Client: An exposed loop phenylalanine stands out at this site, on a Bdellovibrio transglycosylase SLT domain-containing protein.

The target sequence is: MGPYIDLQNQTWSYNESTSETTKSAEDKKIDAGSDQDHQDNIREAIPLWESKSLNKKSWSEHVYRELPTLGPDLLTAHPTDAKIFCPNYKNLSESERKQFWAFFISSMVKFESNFDPNESYTESFKDNRNKYVVSRGLLQISIESSKAYRCGFTSERELHNPTKNLSCGIKILNHWMKKDQRIASRLGLSWKGGARYWSVLRQSRKTSYQSIVKWSNDLPFCKL

The starting 64-residue minibinder is: MSDKLTKKEREFIAKMLAEYNDISEAQAKKMSQEEIMFFIDDIAEVNGISRSEALERFRRKARE

The two are predicted to dock like this:
């Protein structure tokens, strides 16, 4: 679900049998190799799109590369709700924060598009030009809202490019991290952080929210 | 156009806010116009549109 009110409850996103894919993050096997770049041999948080059937290491490499530039607040902030997702978050190194965010984003992509960059969803609302709003790609971003975050798209087709979509998602997450100092949670009656934009990060979306919380807490570096 | 909501608009927007913000319909119906407009402004900011456009989207939907 994109930034608009989704009255259709994103049934495509959480009605899928997704529990079998949760094991990859929990069962991560640590290779003792110590290469600092990307750390493919010793990563403790493997993004979900790297499953054998999907094999999208290239999406992970893109996210690791873009985070310092597009997501600086994701890497440096101290969100007040961090303990919900990662109890040890305040102690993470920059490398571990990159791994956390790449994993966290991959869990969002699972519930938003099931890793299909061609996914689209027509919202029930029309814009002021009497056209339906369409959420597109891995993170279900709309072309209209992407302008608020300076994602730089010249056509809505570009939202179907997986790495451009992920870059825009990082910018949106960073925007709200900077303002809210929260990963994704409720304050009073309002959603904050990523939950402002993506309903899969809202506590009311039990399947997606509970899965993301559990998988994030099970990351080895997130345990106290 | 006026920011004041008709009774029909308020009832519809209260239902949408209940789903959007995970509050009961009863609680949403108790919201003042000022509280409703707070959420309209929040939605406008998230979507990169003006308050006027966000409000009009709700009003159009309410008239359906």
């Amino acid at each position: 679900m994109g930034p608009y009110i989704d009255l259709q409850n994103q049934t495509w996103s959480y009605n899928e049998s997704t529990s079998e894919t949760t094991k990859s993050a929990e069962d991560k096997k640590i290779d003792a190799g110590s290469d600092q770049d990307h750390q493919d041999n010793i990563r403790e948080a493997i993004p979900l799109w790297e499953s054998k059937s999907l094999n999208k290491k290239s999406w992970s490499e893109h996210v690791y590369r873009e985070l310092p530039t597009l997501g600086p607040d994701l890497l440096t902030a101290h969100p007040t709700d961090a303990k919900i997702f990662c109890p040890n978050y305040k102690n993470l190194s920059e490398s571990e924060r990159k791994q956390f965010w790449a994993f966290f984003i991959s869990s969002m992509v699972k519930f938003e598009s099931n890793f299909d960059p061609n996914e689209s969803y027509t919202e029930s609302f029309k814009d002021n030009r009497n056209k339906y709003v369409v959420s597109r790609g891995l993170l279900q971003i709309s072309i209209e809202s992407s302008k608020a975050y300076r994602c730089g798209f010249t056509s809505e087709r570009e939202l179907h490019n997986p790495t451009k979509n992920l870059s825009c998602g990082i910018k949106i997450l960073n925007h709200w991290m900077k303002k809210d100092q929260r990963i994704a949670s409720r304050l009073g009656l309002s959603w904050k952080g990523g939950a402002r934009y993506w309903s899969v990060l809202r506590q009311s979306r039990k399947t997606s929210y509970q899965s993301i919380v559990k998988w994030s807490n099970d990351l080895p570096f997130c345990k106290l | 156009m006026s920011d004041k909501l008709t009774k029909k608009e308020r009832e519809f927007i209260a239902k949408m806010l209940a789903e959007y913000n995970d509050i009961s319909e009863a609680q949403a119906k108790k919201m003042s116009q000022e509280e409703i407009m707070f959420f309209i402004d929040d939605i406008a900011e998230v979507n990169g549109i003006s308050r006027s456009e966000a409000l009009e989207r709700f009003r159009r939907k309410a008239r359906e």

Consultant: That is the target's F125. Every structure and binding effect here, however plausible, is only a prediction. Substitutions are in the binder, and each mutant is compared with the template, the best design so far.

Client: Take V46->L. In helix 3, V46 rests against target R196 and Y197, and its backbone hydrogen-bonds to Y149.

Consultant: The mutant is far less likely to bind, by the model, which finds no reliable placement for it. The space probably suits a short, branched side chain and cannot take leucine's extra length.

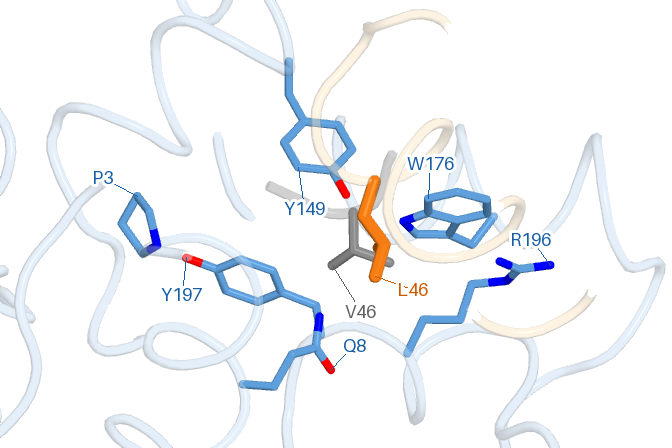
V46->L near target Y149, W176, R196 and Y197, with the old side chain gray, the new one orange and target residues blue. These views use one predicted model apiece and draw its polar contacts as dashes; only those that persist from model to model count as bonds in the text.

Client: What about Y20->H/A54->M? The backbone of Y20, in helix 1, hydrogen-bonds to target R202; A54, in helix 4, has no lasting contact.

Consultant: Computed binding goes up, and this becomes the template. H20's backbone bonds to target W191 instead, and binder N21 gains a hydrogen bond to the target's L189 backbone. M54 has no lasting contact either. The smaller ring may help helix 1 settle, but neither substitution is tested alone.

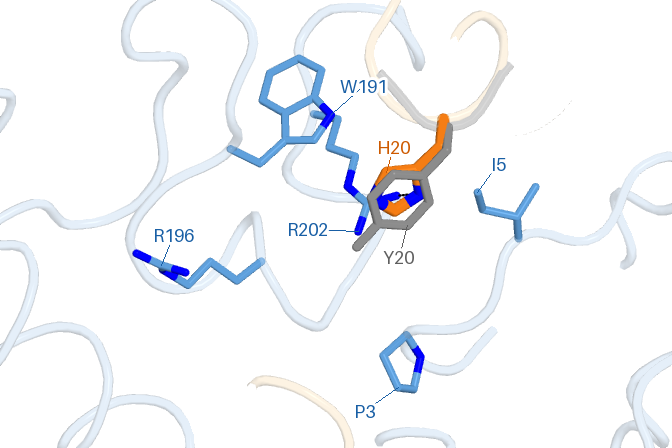
Y20->H beside target W191, R196 and R202.

Client: And F38->V/F58->I? F38, in helix 3, grazes target S190, while F58, in helix 4, lies against F125.

Consultant: It ranks worse. V38 loses touch and I58 only brushes F125, suggesting that an aromatic partner suits that ring better. Binder D42 also trades its salt bridge with target R196 for a hydrogen bond to S190, and the hydrogen bonds just gained disappear.

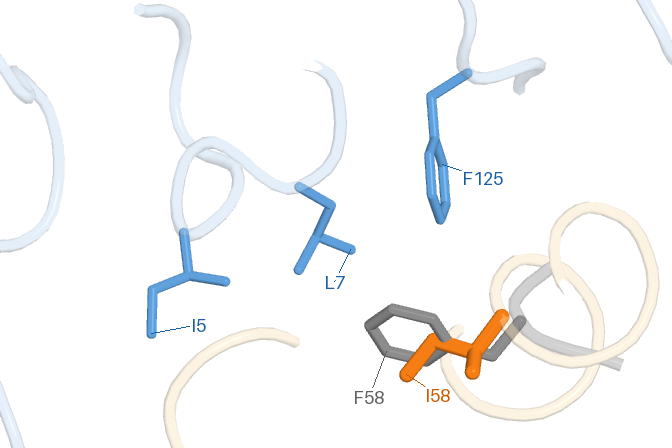
F58->I with target I5, L7 and F125.

Client: How does I43->Y/E56->K fare? I43, in helix 3, skims target I5; E56, in helix 4, has no regular partner.

Consultant: Predicted affinity is much lower. Y43 merely skims target Y4, K56 finds no partner, and binder N21 loses its bond to L189. These small contact changes leave so large a drop unexplained.

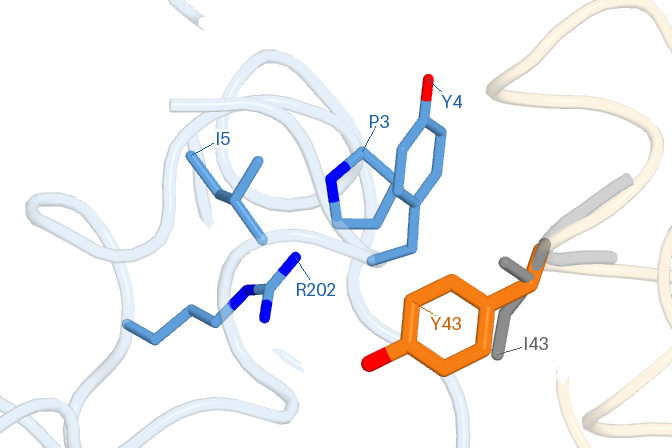
I43->Y near target P3, Y4, I5 and R202.

Client: What does N47->R do? This helix 3 asparagine lightly touches target Y4, E144, S145 and A148.

Consultant: The substitution is predicted to be helpful, so R47 joins the template. It forms salt bridges with target E123 and E144. A long, positive side chain apparently makes use of an acidic patch that asparagine hardly engages, even though binder E53 now sits near the like-charged E144.

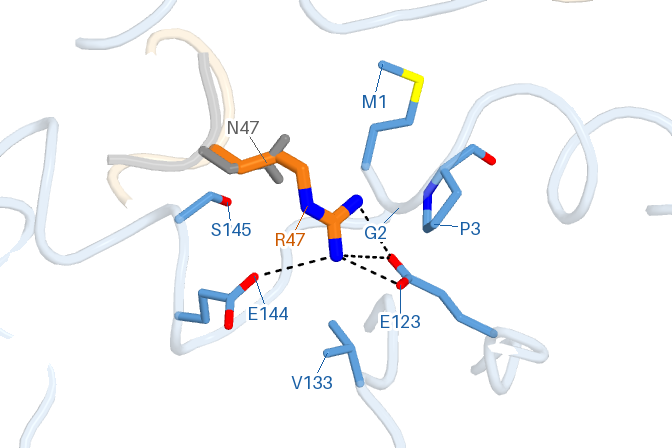
N47->R with target E123, V133, E144 and S145.

Client: Consider A18->E/R57->E. A18, in helix 1, makes no steady contact. R57, in helix 4, leans on target D127 and forms a salt bridge with E144.

Consultant: Computed binding goes down sharply. E18 stays out of contact, and E57 just grazes target K126. The binder shifts, losing R47's salt bridges and M16's packing against target F125. Repulsion between E57 and the acidic patch is a likely cause, though E18 may contribute.

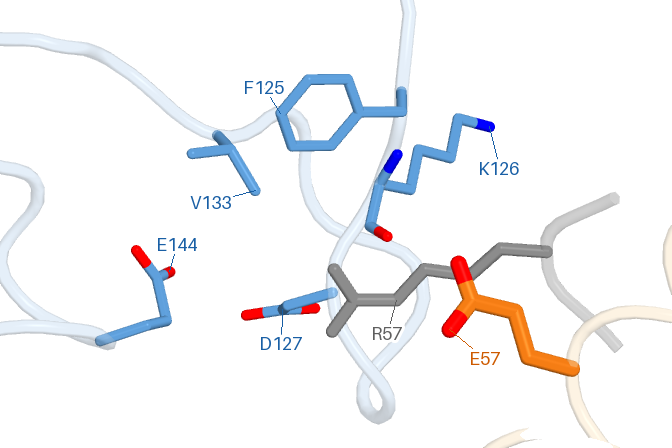
R57->E near target K126, D127 and E144.

Client: How about E45->K/K61->R? E45, in helix 3, packs against target W176 and pairs with K179. K61, in helix 4, lies on F125 and hydrogen-bonds to the S124 backbone.

Consultant: This mutant ranks worse. K45 only brushes target Y149, and its charge presumably disfavors K179. R61 touches target L7 and F125 but lacks the S124 bond, while binder D22 leaves W191.

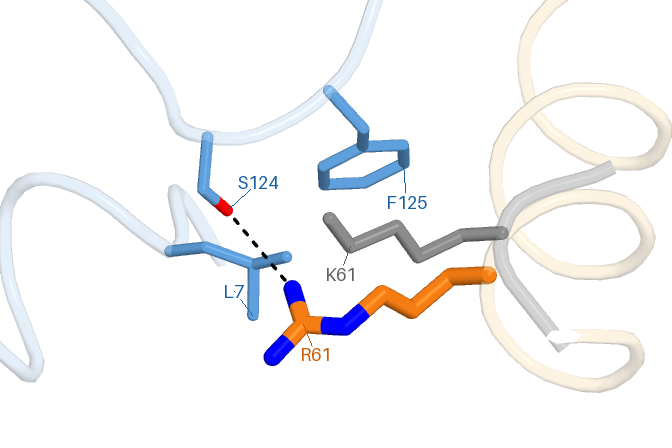
K61->R with target L7, S124 and F125.

Client: And K61->R alone, at that same contact with S124 and F125?

Consultant: It is predicted to be harmful by itself. R61 still meets F125, but the S124 bond is again absent. The binder moves, taking M16 and F58 off target F125 and D22 off W191. Charge is unchanged, so lysine's smaller tip probably fits this loop better.

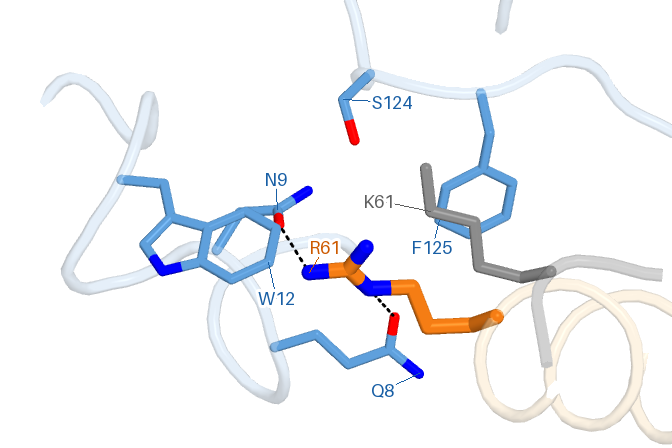
K61->R near target W12, S124 and F125.

Client: What of I23->F/E53->L? I23, in a loop, contacts target L189. E53, in helix 4, rests on N128 and hydrogen-bonds to its backbone, close to E144.

Consultant: Together they are predicted to be harmless, with no clear gain, so the template stands. F23 keeps the L189 contact and L53 keeps the N128 packing. Removing a like charge near E144 may offset losing the N128 bond and R47's bridge to E144. The contacts with target W191 also rearrange.

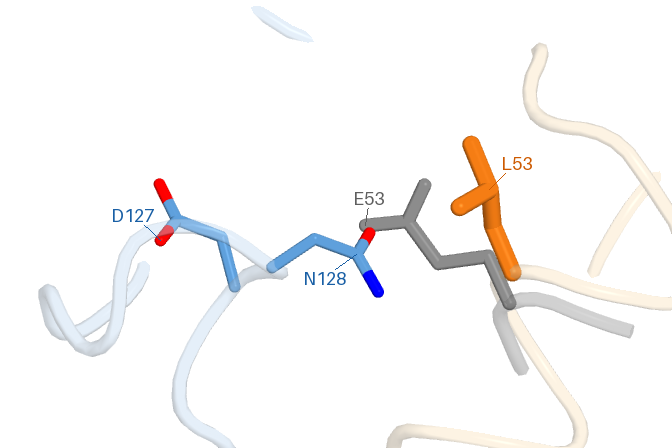
E53->L beside target D127 and N128.

Client: Take D22->R/Q27->L. Loop residue D22 has a salt bridge and a backbone hydrogen bond with target R186, and touches W191 and S204. Q27, in helix 2, grazes L189.

Consultant: By the model, this one is much less likely to bind. R22 gives up R186 and W191 and lies against S204 and R205, positive beside positive. L27 has no lasting contact. Charge reversal in this basic region seems the main problem, although it is not isolated.

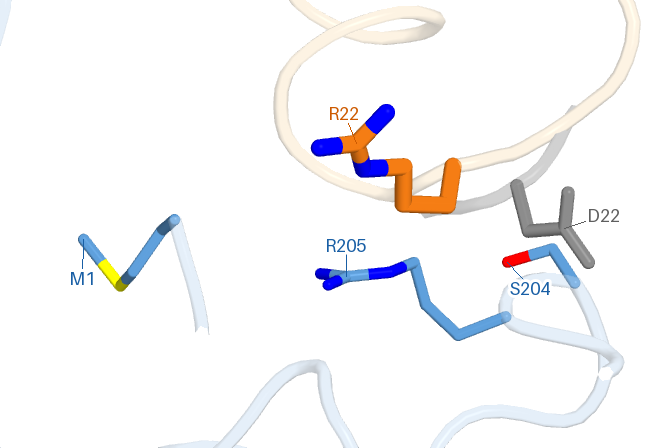
D22->R near target S204 and R205, with the old binder laid onto the new pose.

Client: And I23->D/R57->H, changing the contact with target L189 and those with D127 and E144?

Consultant: It ranks far worse. The binder shifts, with D23 forming a salt bridge to target R186 and D22 one to R205. H57 moves onto F125, and neither it nor R47 bridges to E144. The new charge pairs apparently cannot make up for what is lost.

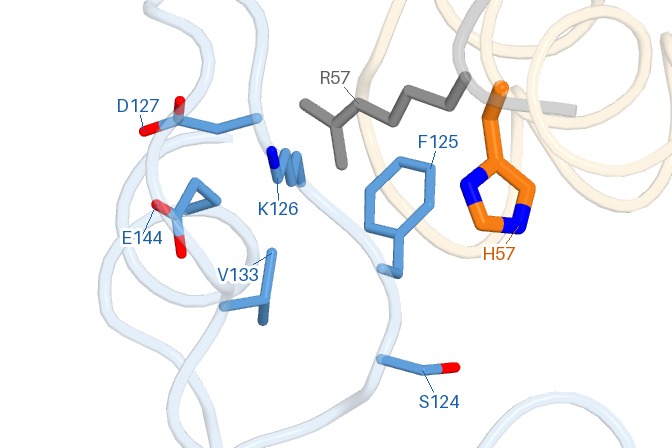
R57->H with target F125, D127 and E144.

Client: What happens with E19->F/E45->R? E19, in helix 1, skims target Y4; E45 has its W176 and K179 contacts.

Consultant: Predicted affinity is far lower. F19 only grazes target R205, while R45 scarcely reaches W176 and has no salt bridge. Both mutants with a positive residue at 45 lose ground, consistent with K179 preferring an acid, but each carries another substitution.

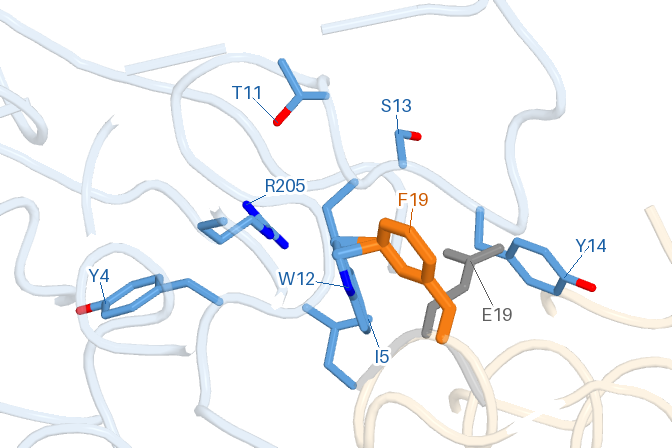
E19->F near target Y4, W12 and R205.

Client: How does N21->L/F58->Y compare? N21, in helix 1, hydrogen-bonds through its backbone to target R186, and F58 sits against F125.

Consultant: This mutant is more likely to bind, by the model, and becomes the template. L21 keeps the backbone bond, which needs no particular side chain, and Y58 keeps a ring against F125. Binder I23 loses its L189 contact. The contacts do not explain the gain or show which substitution supplies it.

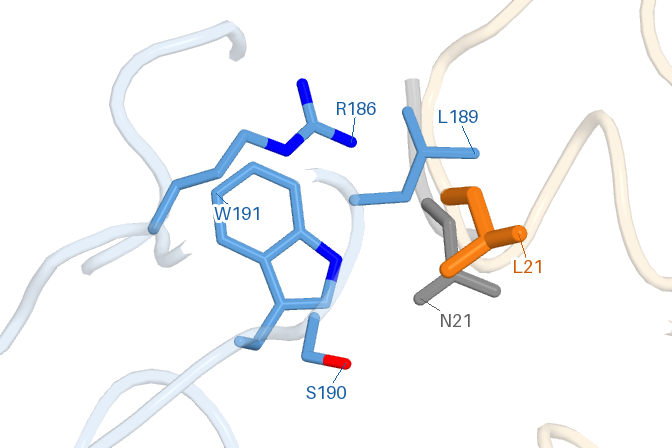
N21->L with target R186, L189, S190 and W191.

Client: And E19->D? In this template, E19 lightly touches target R205.

Consultant: Computed binding is about the same, and E19 stays. D19 makes the same faint contact, so the length of the acid seems unimportant at this peripheral position.

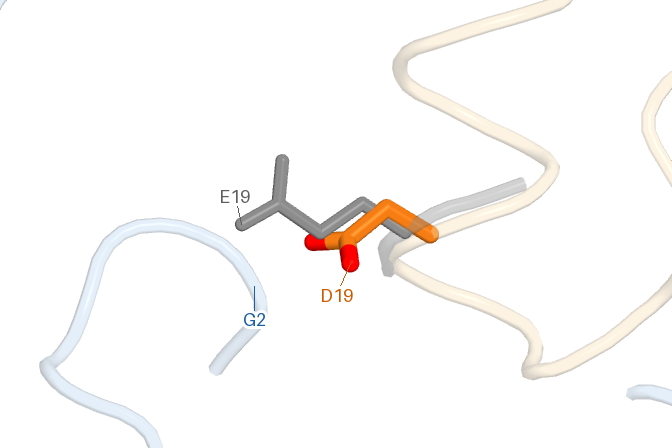
E19->D near target G2.

Client: What about L21->F/R57->K? L21 has its backbone bond to target R186, and R57 contacts D127 and E144.

Consultant: The pair is predicted to be harmful. F21 keeps its bond and adds packing against target S190 and W191, and binder I23 returns to L189. But K57 retains only D127, and R47 loses its bridges to E123 and E144. Arginine's reach and broad charged tip may help hold this region together.

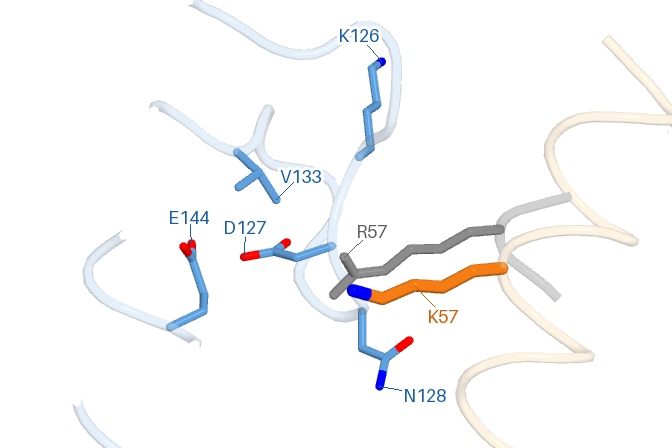
R57->K near target D127, N128 and E144.

Client: Which design is best overall?

Consultant: The one carrying Y20->H/N21->L/N47->R/A54->M/F58->Y. It ranks far better than the start, and its predicted interface is confident.

Its sequence is: MSDKLTKKEREFIAKMLAEHLDISEAQAKKMSQEEIMFFIDDIAEVRGISRSEMLERYRRKARE

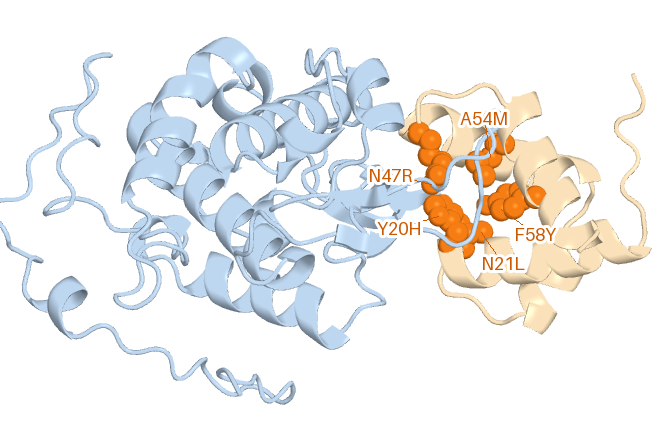
The final complex, with the target pale blue, the binder pale orange and side chains that differ from the start as orange spheres.

Client: So what does this target want from a binder?

Consultant: The predictions favor surrounding target F125 with binder F12, M16, an aromatic residue at 58 and lysine at 61, which also bonds to the S124 backbone. They favor arginine at 47 for target E123 and E144, arginine at 57 for D127 and E144, and a compact valine at 46 against W176, R196 and Y197. Acids suit 45, facing target K179, and 22, near R186 and R205. Positions 20 and 21 contribute backbone hydrogen bonds, with histidine and leucine in the best design.

The clearest things to avoid are leucine at 46 and arginine at 61, each predicted to be harmful alone. Paired substitutions also argue against positive charge at 22 or 45, and against replacing R57.